Q: The target is a DUF306 domain-containing protein from Novosphingobium, possibly just one domain of it: MLLRSALILALSLGAASCGTGPKADVQLKGSAWRFALIDGKRPSTDAASIIFLGSKIRVQIGCNLMEGKWSMQDDRLVAAALSQSEIPCNNPVWGQEKAVTALLVATPRLAVDENRMIIQSSGHTAELVRDLQAAK

The starting binder is a nanobody, numbered sequentially along its chain: QVQLVESGGGLVQAGGSLRLSCTASGRTLDDYDVAWFRQAPGKEREFLATVLWIGGITYYMDSVKGRFTISRDKGKNTVYLQMDSLKPEDTAVYYCTARGVTSVKFAYWGQGTQVTVSS

In silico complex, binder last:
């Protein structure tokens, strides 16, 4: 009994050109996000946020700001040329700052919809919610 | 170029309150993160609190959290530091500072305002 079904099933792989890359870029530009979870735990501070400004990404976990350039390559966030402020602070967020730094430099997978974002590498995961008030 | 002027300092009894103001000229503060630092005699300058340019996001050091409140008045181009339950240890020169949205460094500083808390 042979598979005589020579019917060529067109594999619908989405657009051959990219899939989801351009849509993620559109949803991120000019947007602000608050961390809901960092490695499964709530952020230690209310300031924990990511902001996308044109080609710039700004990340605050504690008292220090991290900034670099962002782009999407397929479903991965590329954060390059990261620099960080050097304010001496004794906030107990050091572990979470390290986790988010490690996440961002690992070229993590990024999934986003209207209100929620997940950033994931093999070592770290962050979940964020859109901050609609930050658009003012 | 933004220029910052602090005001509202003075002498206050322990347990009392003061509100410091940081008024900007030259540019609106709407596109700046603004922070308060202080420096007590013989000590290094100490970060206290910040309000990010994107509205409502604030951060406080544990030493002042619950006692100090940073806020923004866009109409007056002013950032406030409300200081409650003041202690003699809060005696210092208080500085307002700002950084633009494309920088991690606080580059603009006021000249400071003295706060003295008597026991």
């Amino acid at each position: 009994m042979l598979l005589r079904s020579a019917l060529i099933l067109a594999l619908s792989l989405g657009a051959a050109s990219c899939g989801t890359g351009p849509k993620a870029d559109v949803q991120l530009k000019g947007s602000a996000w608050r961390f809901a979870l960092i490695d499964g735990k709530r952020p230690s501070t209310d300031a924990a946020s990511i902001i996308f400004l044109g080609s710039k990404i700004r990340v605050q976990i504690g008292c220090n700001l991290m900034e670099g350039k962002w782009s999407m390559q397929d479903d991965r966030l590329v954060a390059a040329a990261l620099s960080q402020s050097e304010i001496p602070c004794n906030n107990p967020v050091w572990g979470q700052e390290k986790a988010v730094t490690a996440l961002l430099v690992a070229t993590p997978r990024l999934a986003v919809d209207e209100n929620r974002m997940i950033i994931q590498s093999s070592g770290h995961t962050a979940e964020l919610v859109r901050d609609l008030q930050a658009a003012k | 170029q933004v220029q910052l002027v602090e005001s509202g300092g003075g002498l206050v009894q322990a347990g009392g309150s003061l509100r410091l103001s940081c008024t900007a000229s030259g540019r609106t503060l709407d596109d700046y993160d603004v922070a308060w630092f202080r420096q007590a005699p013989g000590k290094e300058r100490e970060f206290l609190a910040t309000v990010l340019w994107i509205g409502g996001i604030t951060y406080y050091m544990d030493s002042v959290k619950g006692r100090f409140t940073i806020s923004r008045d866009k109409g007056k181009n002013t950032v406030y530091l409300q200081m409650d339950s003041l202690k003699p240890e809060d005696t210092a020169v208080y500085y307002c500072t700002a950084r633009g949205v494309t920088s991690v460094k606080f580059a603009y500083w006021g000249q400071g305002t003295q706060v003295t808390v008597s026991s």

Where do they meet?

A: On target strands carrying I51, L53, R58, Q60 and L65, and on loops carrying A47, C63 and I87. The nanobody uses mainly CDR2 and CDR3, helped by CDR1 and the framework. All structures and binding effects here are computed, and none is an experimental finding.

Q: Each trial mutates the template, the best binder so far. What does T102N do in CDR3?

A: The prediction is essentially unchanged. Threonine only grazes target K56 and E67, while asparagine forms a hydrogen bond to K56. That bond brings no clear gain here, and the template stays.

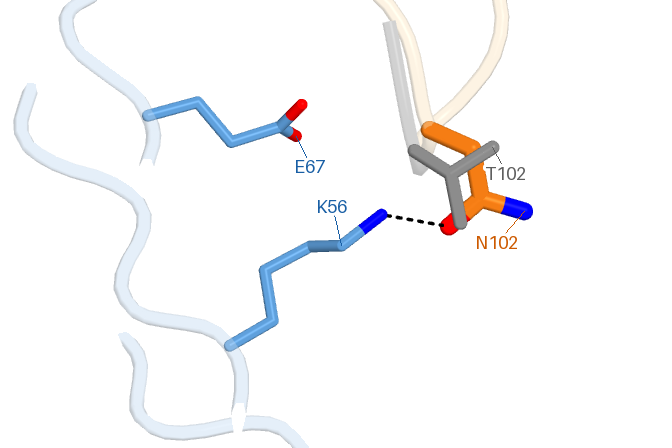
T102N near target K56 and E67, with the old side chain gray, the new one orange and target residues blue. These views use one predicted model apiece and draw its polar contacts as dashes; the text follows the consensus of the predictions, so the two can differ.

Q: What about F106R, in the same loop?

A: It comes out behind in the prediction. The phenylalanine rests against target I87, and with arginine the binder has no reliable placement. A charged side chain is probably a poor partner for that hydrocarbon surface.

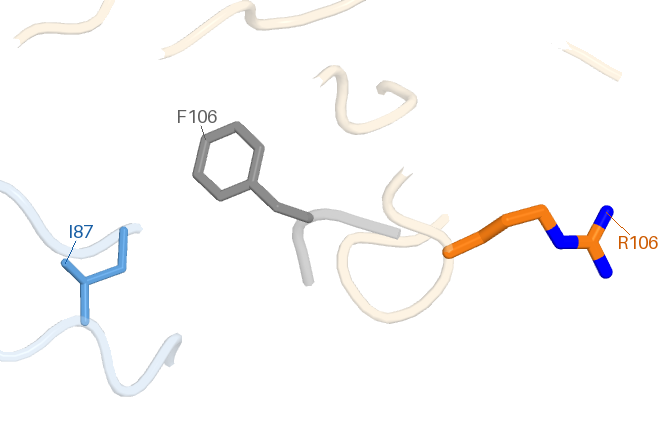
F106R near target I87, with the variant laid onto the earlier design's pose.

Q: And T102V?

A: The predicted effect is negative, and the binding mode becomes uncertain. Valine is about threonine's size but lacks its hydroxyl, which suggests that the spot beside the target's charged K56 and E67 prefers a polar group.

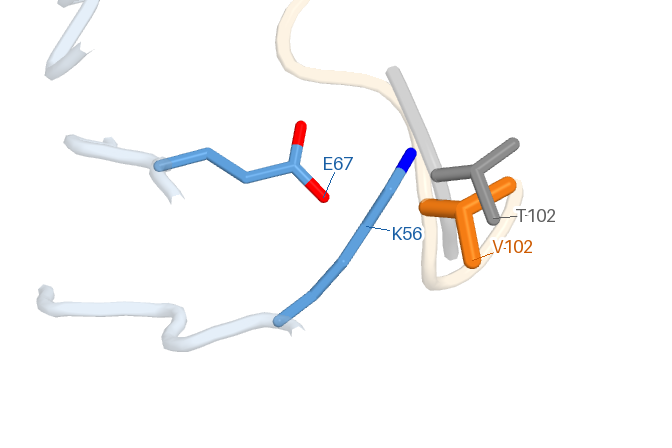
T102V beside target K56 and E67.

Q: How does V104K fare?

A: The modelled interaction gets weaker. This CDR3 valine nestles against target L65, Q84 and S85, whereas the lysine variant cannot be placed with confidence. A long, charged chain may fit badly there.

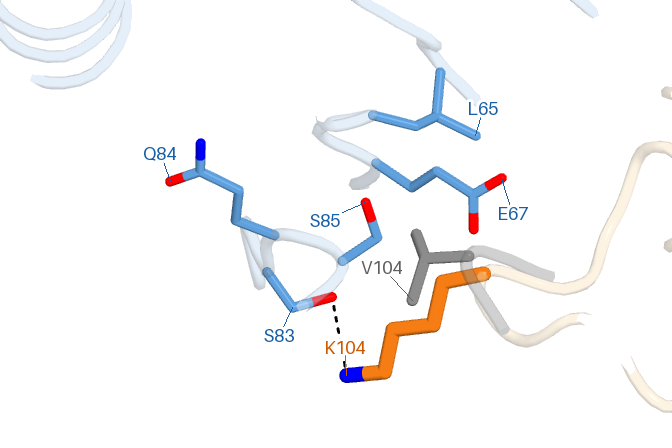
V104K among target L65, E67, S83, Q84 and S85.

Q: What happens with L52Q, in CDR2?

A: It comes out ahead in the prediction. Leucine merely leans on target Q60, but glutamine hydrogen-bonds to it, so a polar side chain seems to suit this polar neighbor. Elsewhere, binder V104 gains contact with target S83, and binder I54 loses target A134. L52Q enters the template.

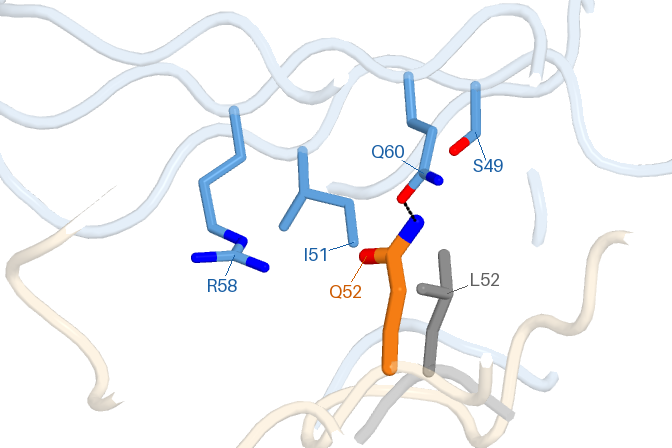
L52Q with target S49, I51, R58 and Q60.

Q: What does V104M do on that template?

A: It is computed to be strongly unfavorable. Valine now touches target L65, E67, S83, Q84 and S85, while methionine leaves no dependable pose. Since methionine is uncharged, length or lost branching may be the problem it shares with lysine.

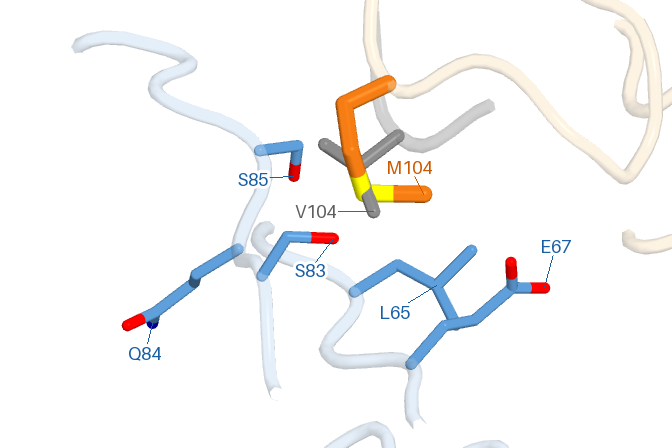
V104M among target L65, E67, S83, Q84 and S85.

Q: And Q52R?

A: The modelled interaction gets much weaker. In place of glutamine's bond to target Q60, there is no settled arrangement to inspect. Arginine plausibly brings too much bulk and positive charge close to target R58.

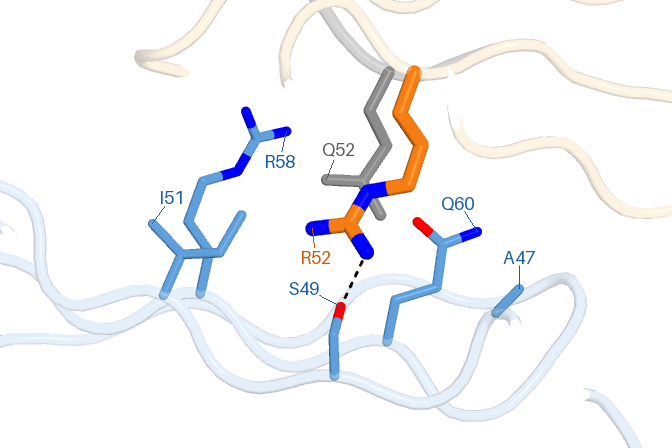
Q52R with target A47, S49, I51, R58 and Q60.

Q: How does Q52D compare?

A: It comes out about level in the prediction. Aspartate makes no lasting target contact, so the Q60 bond appears dispensable, though a negative charge near target R58 might compensate. Binder V101 gains a backbone hydrogen bond to R58 and binder V104 reaches target M66, while binder I54 loses target I51. The template keeps glutamine.

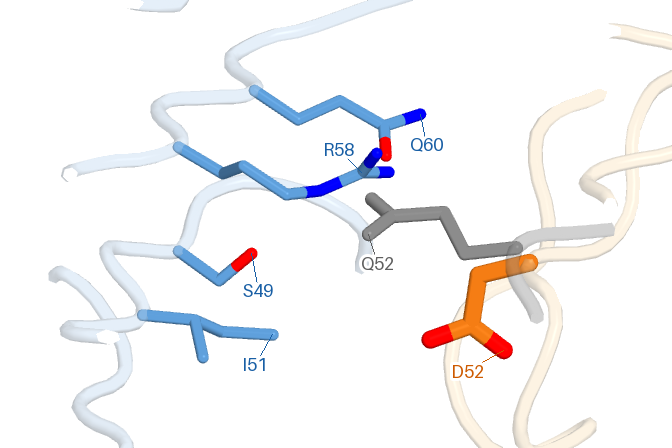
Q52D with target S49, I51, R58 and Q60.

Q: What about R99L, in CDR3?

A: The predicted effect is strongly negative. The arginine lies against target L65 and near the like charge of target R58. Leucine would remove that repulsion, yet its pose is unresolved. The contacts do not explain this; perhaps arginine helps shape the loop.

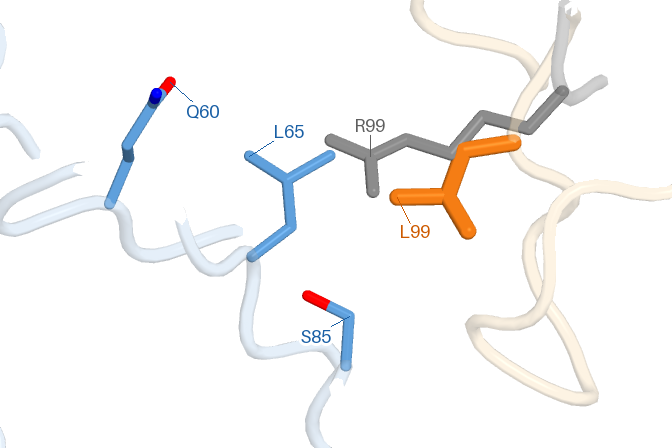
R99L near target Q60, L65 and S85.

Q: What does G55D do in CDR2?

A: It falls far behind in the prediction. Glycine just brushes target A134, and the aspartate variant finds no trustworthy fit. The loop may need glycine's backbone freedom, or lack room for a charged side chain.

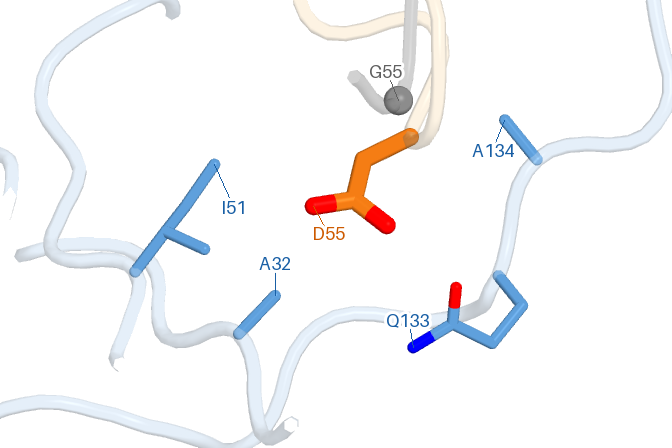
G55D near target A32, I51, Q133 and A134.

Q: And D33S, in CDR1?

A: The modelled interaction weakens sharply. Aspartate forms a salt bridge with target R58, and with serine the docking becomes uncertain. Serine is polar but shorter and neutral, so the charge pair is probably an anchor.

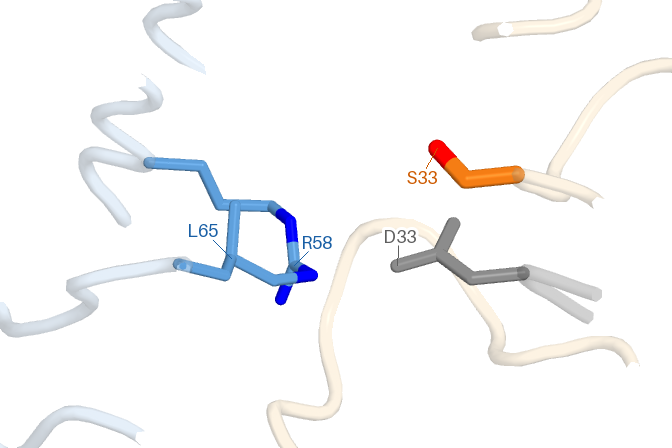
D33S near target R58 and L65.

Q: How does F106L fare?

A: This mutation is computed to be highly unfavorable, with no reliable pose. Leucine is hydrophobic too, so that property alone seems insufficient. Taken with the arginine trial, it suggests that phenylalanine's broad ring matters against target I87.

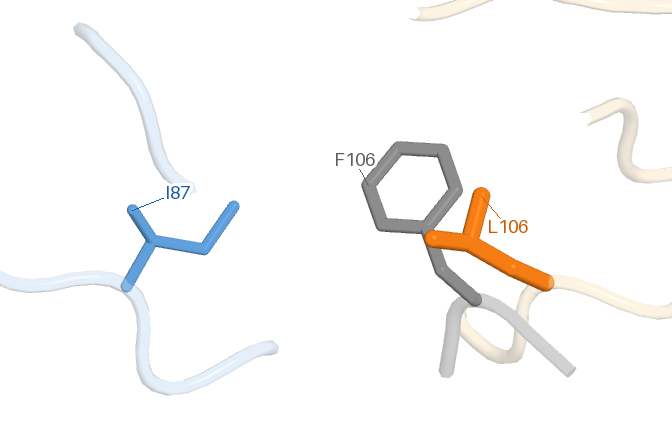
F106L beside target I87.

Q: What happens with Y59F, in CDR2?

A: The predicted effect is positive. Both rings lie against target T45, A47, G62 and C63, and binder Q52 now gains a hydrogen bond to target R58. Tyrosine's hydroxyl has no evident partner, so removing it may spare the cost of burying a polar group. Y59F joins L52Q in the template.

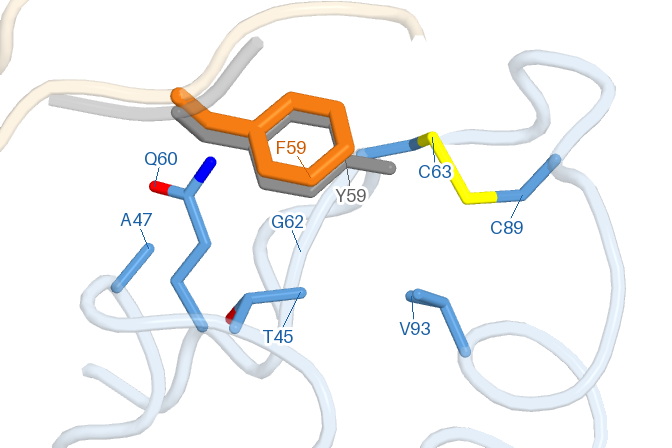
Y59F with nearby target residues, including T45, A47, G62 and C63.

Q: And F59W?

A: It comes out far behind in the prediction. Tryptophan keeps the same neighbors and adds a hydrogen bond to target T45, while binder M61 touches target C89. However, binder Q52 loses its bond to target R58. The larger ring may nudge CDR2 out of position.

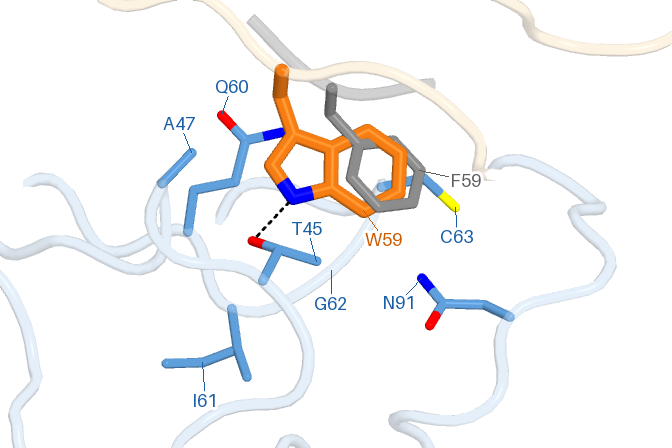
F59W with nearby target residues, including T45, A47, G62 and C63.

Q: What does T102N do on the current template?

A: The modelled interaction gets stronger. Threonine skims target K56, and asparagine's amide accepts a hydrogen bond from it. The same bond gives no clear gain on the starting design, and the contacts do not explain the difference. The changes at 52 and 59 may provide a better setting. T102N is carried forward.

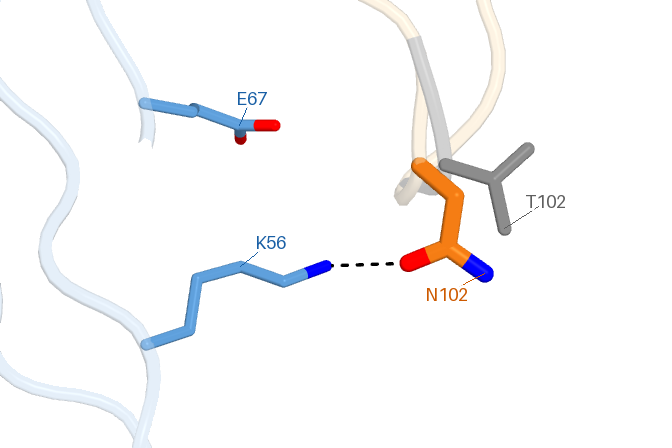
T102N beside target K56 and E67.

Q: How does F59W fare with N102 present?

A: The predicted effect is strongly negative. The ring still meets target T45, A47, G62 and C63, but the bond from binder Q52 to target R58 again disappears. Binder I57 trades target A47 for A134, and binder V104 loses target E67. These shifts fit the idea that tryptophan is too large.

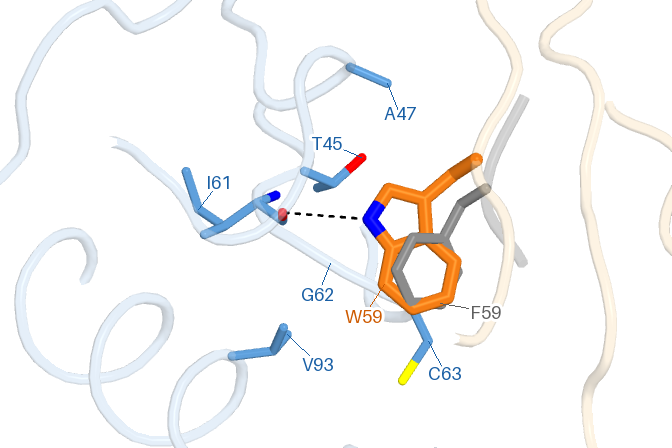
F59W with nearby target residues, including T45, A47, I61, G62 and C63.

Q: Which design is best overall?

A: L52Q+Y59F+T102N, which comes out far ahead of the start in the prediction and has a confidently modelled interface: QVQLVESGGGLVQAGGSLRLSCTASGRTLDDYDVAWFRQAPGKEREFLATVQWIGGITFYMDSVKGRFTISRDKGKNTVYLQMDSLKPEDTAVYYCTARGVNSVKFAYWGQGTQVTVSS

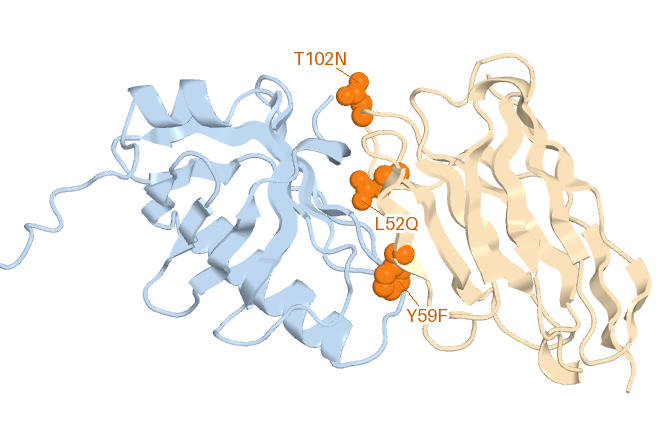
The whole final complex, with the target pale blue, the binder pale orange and side chains that differ from the start as orange spheres.

Q: What does this target want from a binder?

A: The predictions favor polar partners for its charged strand residues: binder D33 pairing with target R58, binder Q52 bonding to target R58 and Q60, and binder N102 bonding to target K56. Aspartate does about as well at 52 where tried, and the benefit of N102 depends on the template.

Around these, they favor closely fitting nonpolar side chains: binder F59 against target T45, A47, G62 and C63, binder V104 against target L65 and S83 to S85, and binder F106 against target I87. Binder F47, W53, I54 and I57 add packing but are untested.

The predictions also favor keeping binder G55 and R99, despite the latter's like-charged neighbor. They argue against arginine at 52, tryptophan at 59, valine at 102, longer chains at 104, and giving up either the acid at 33 or the ring at 106.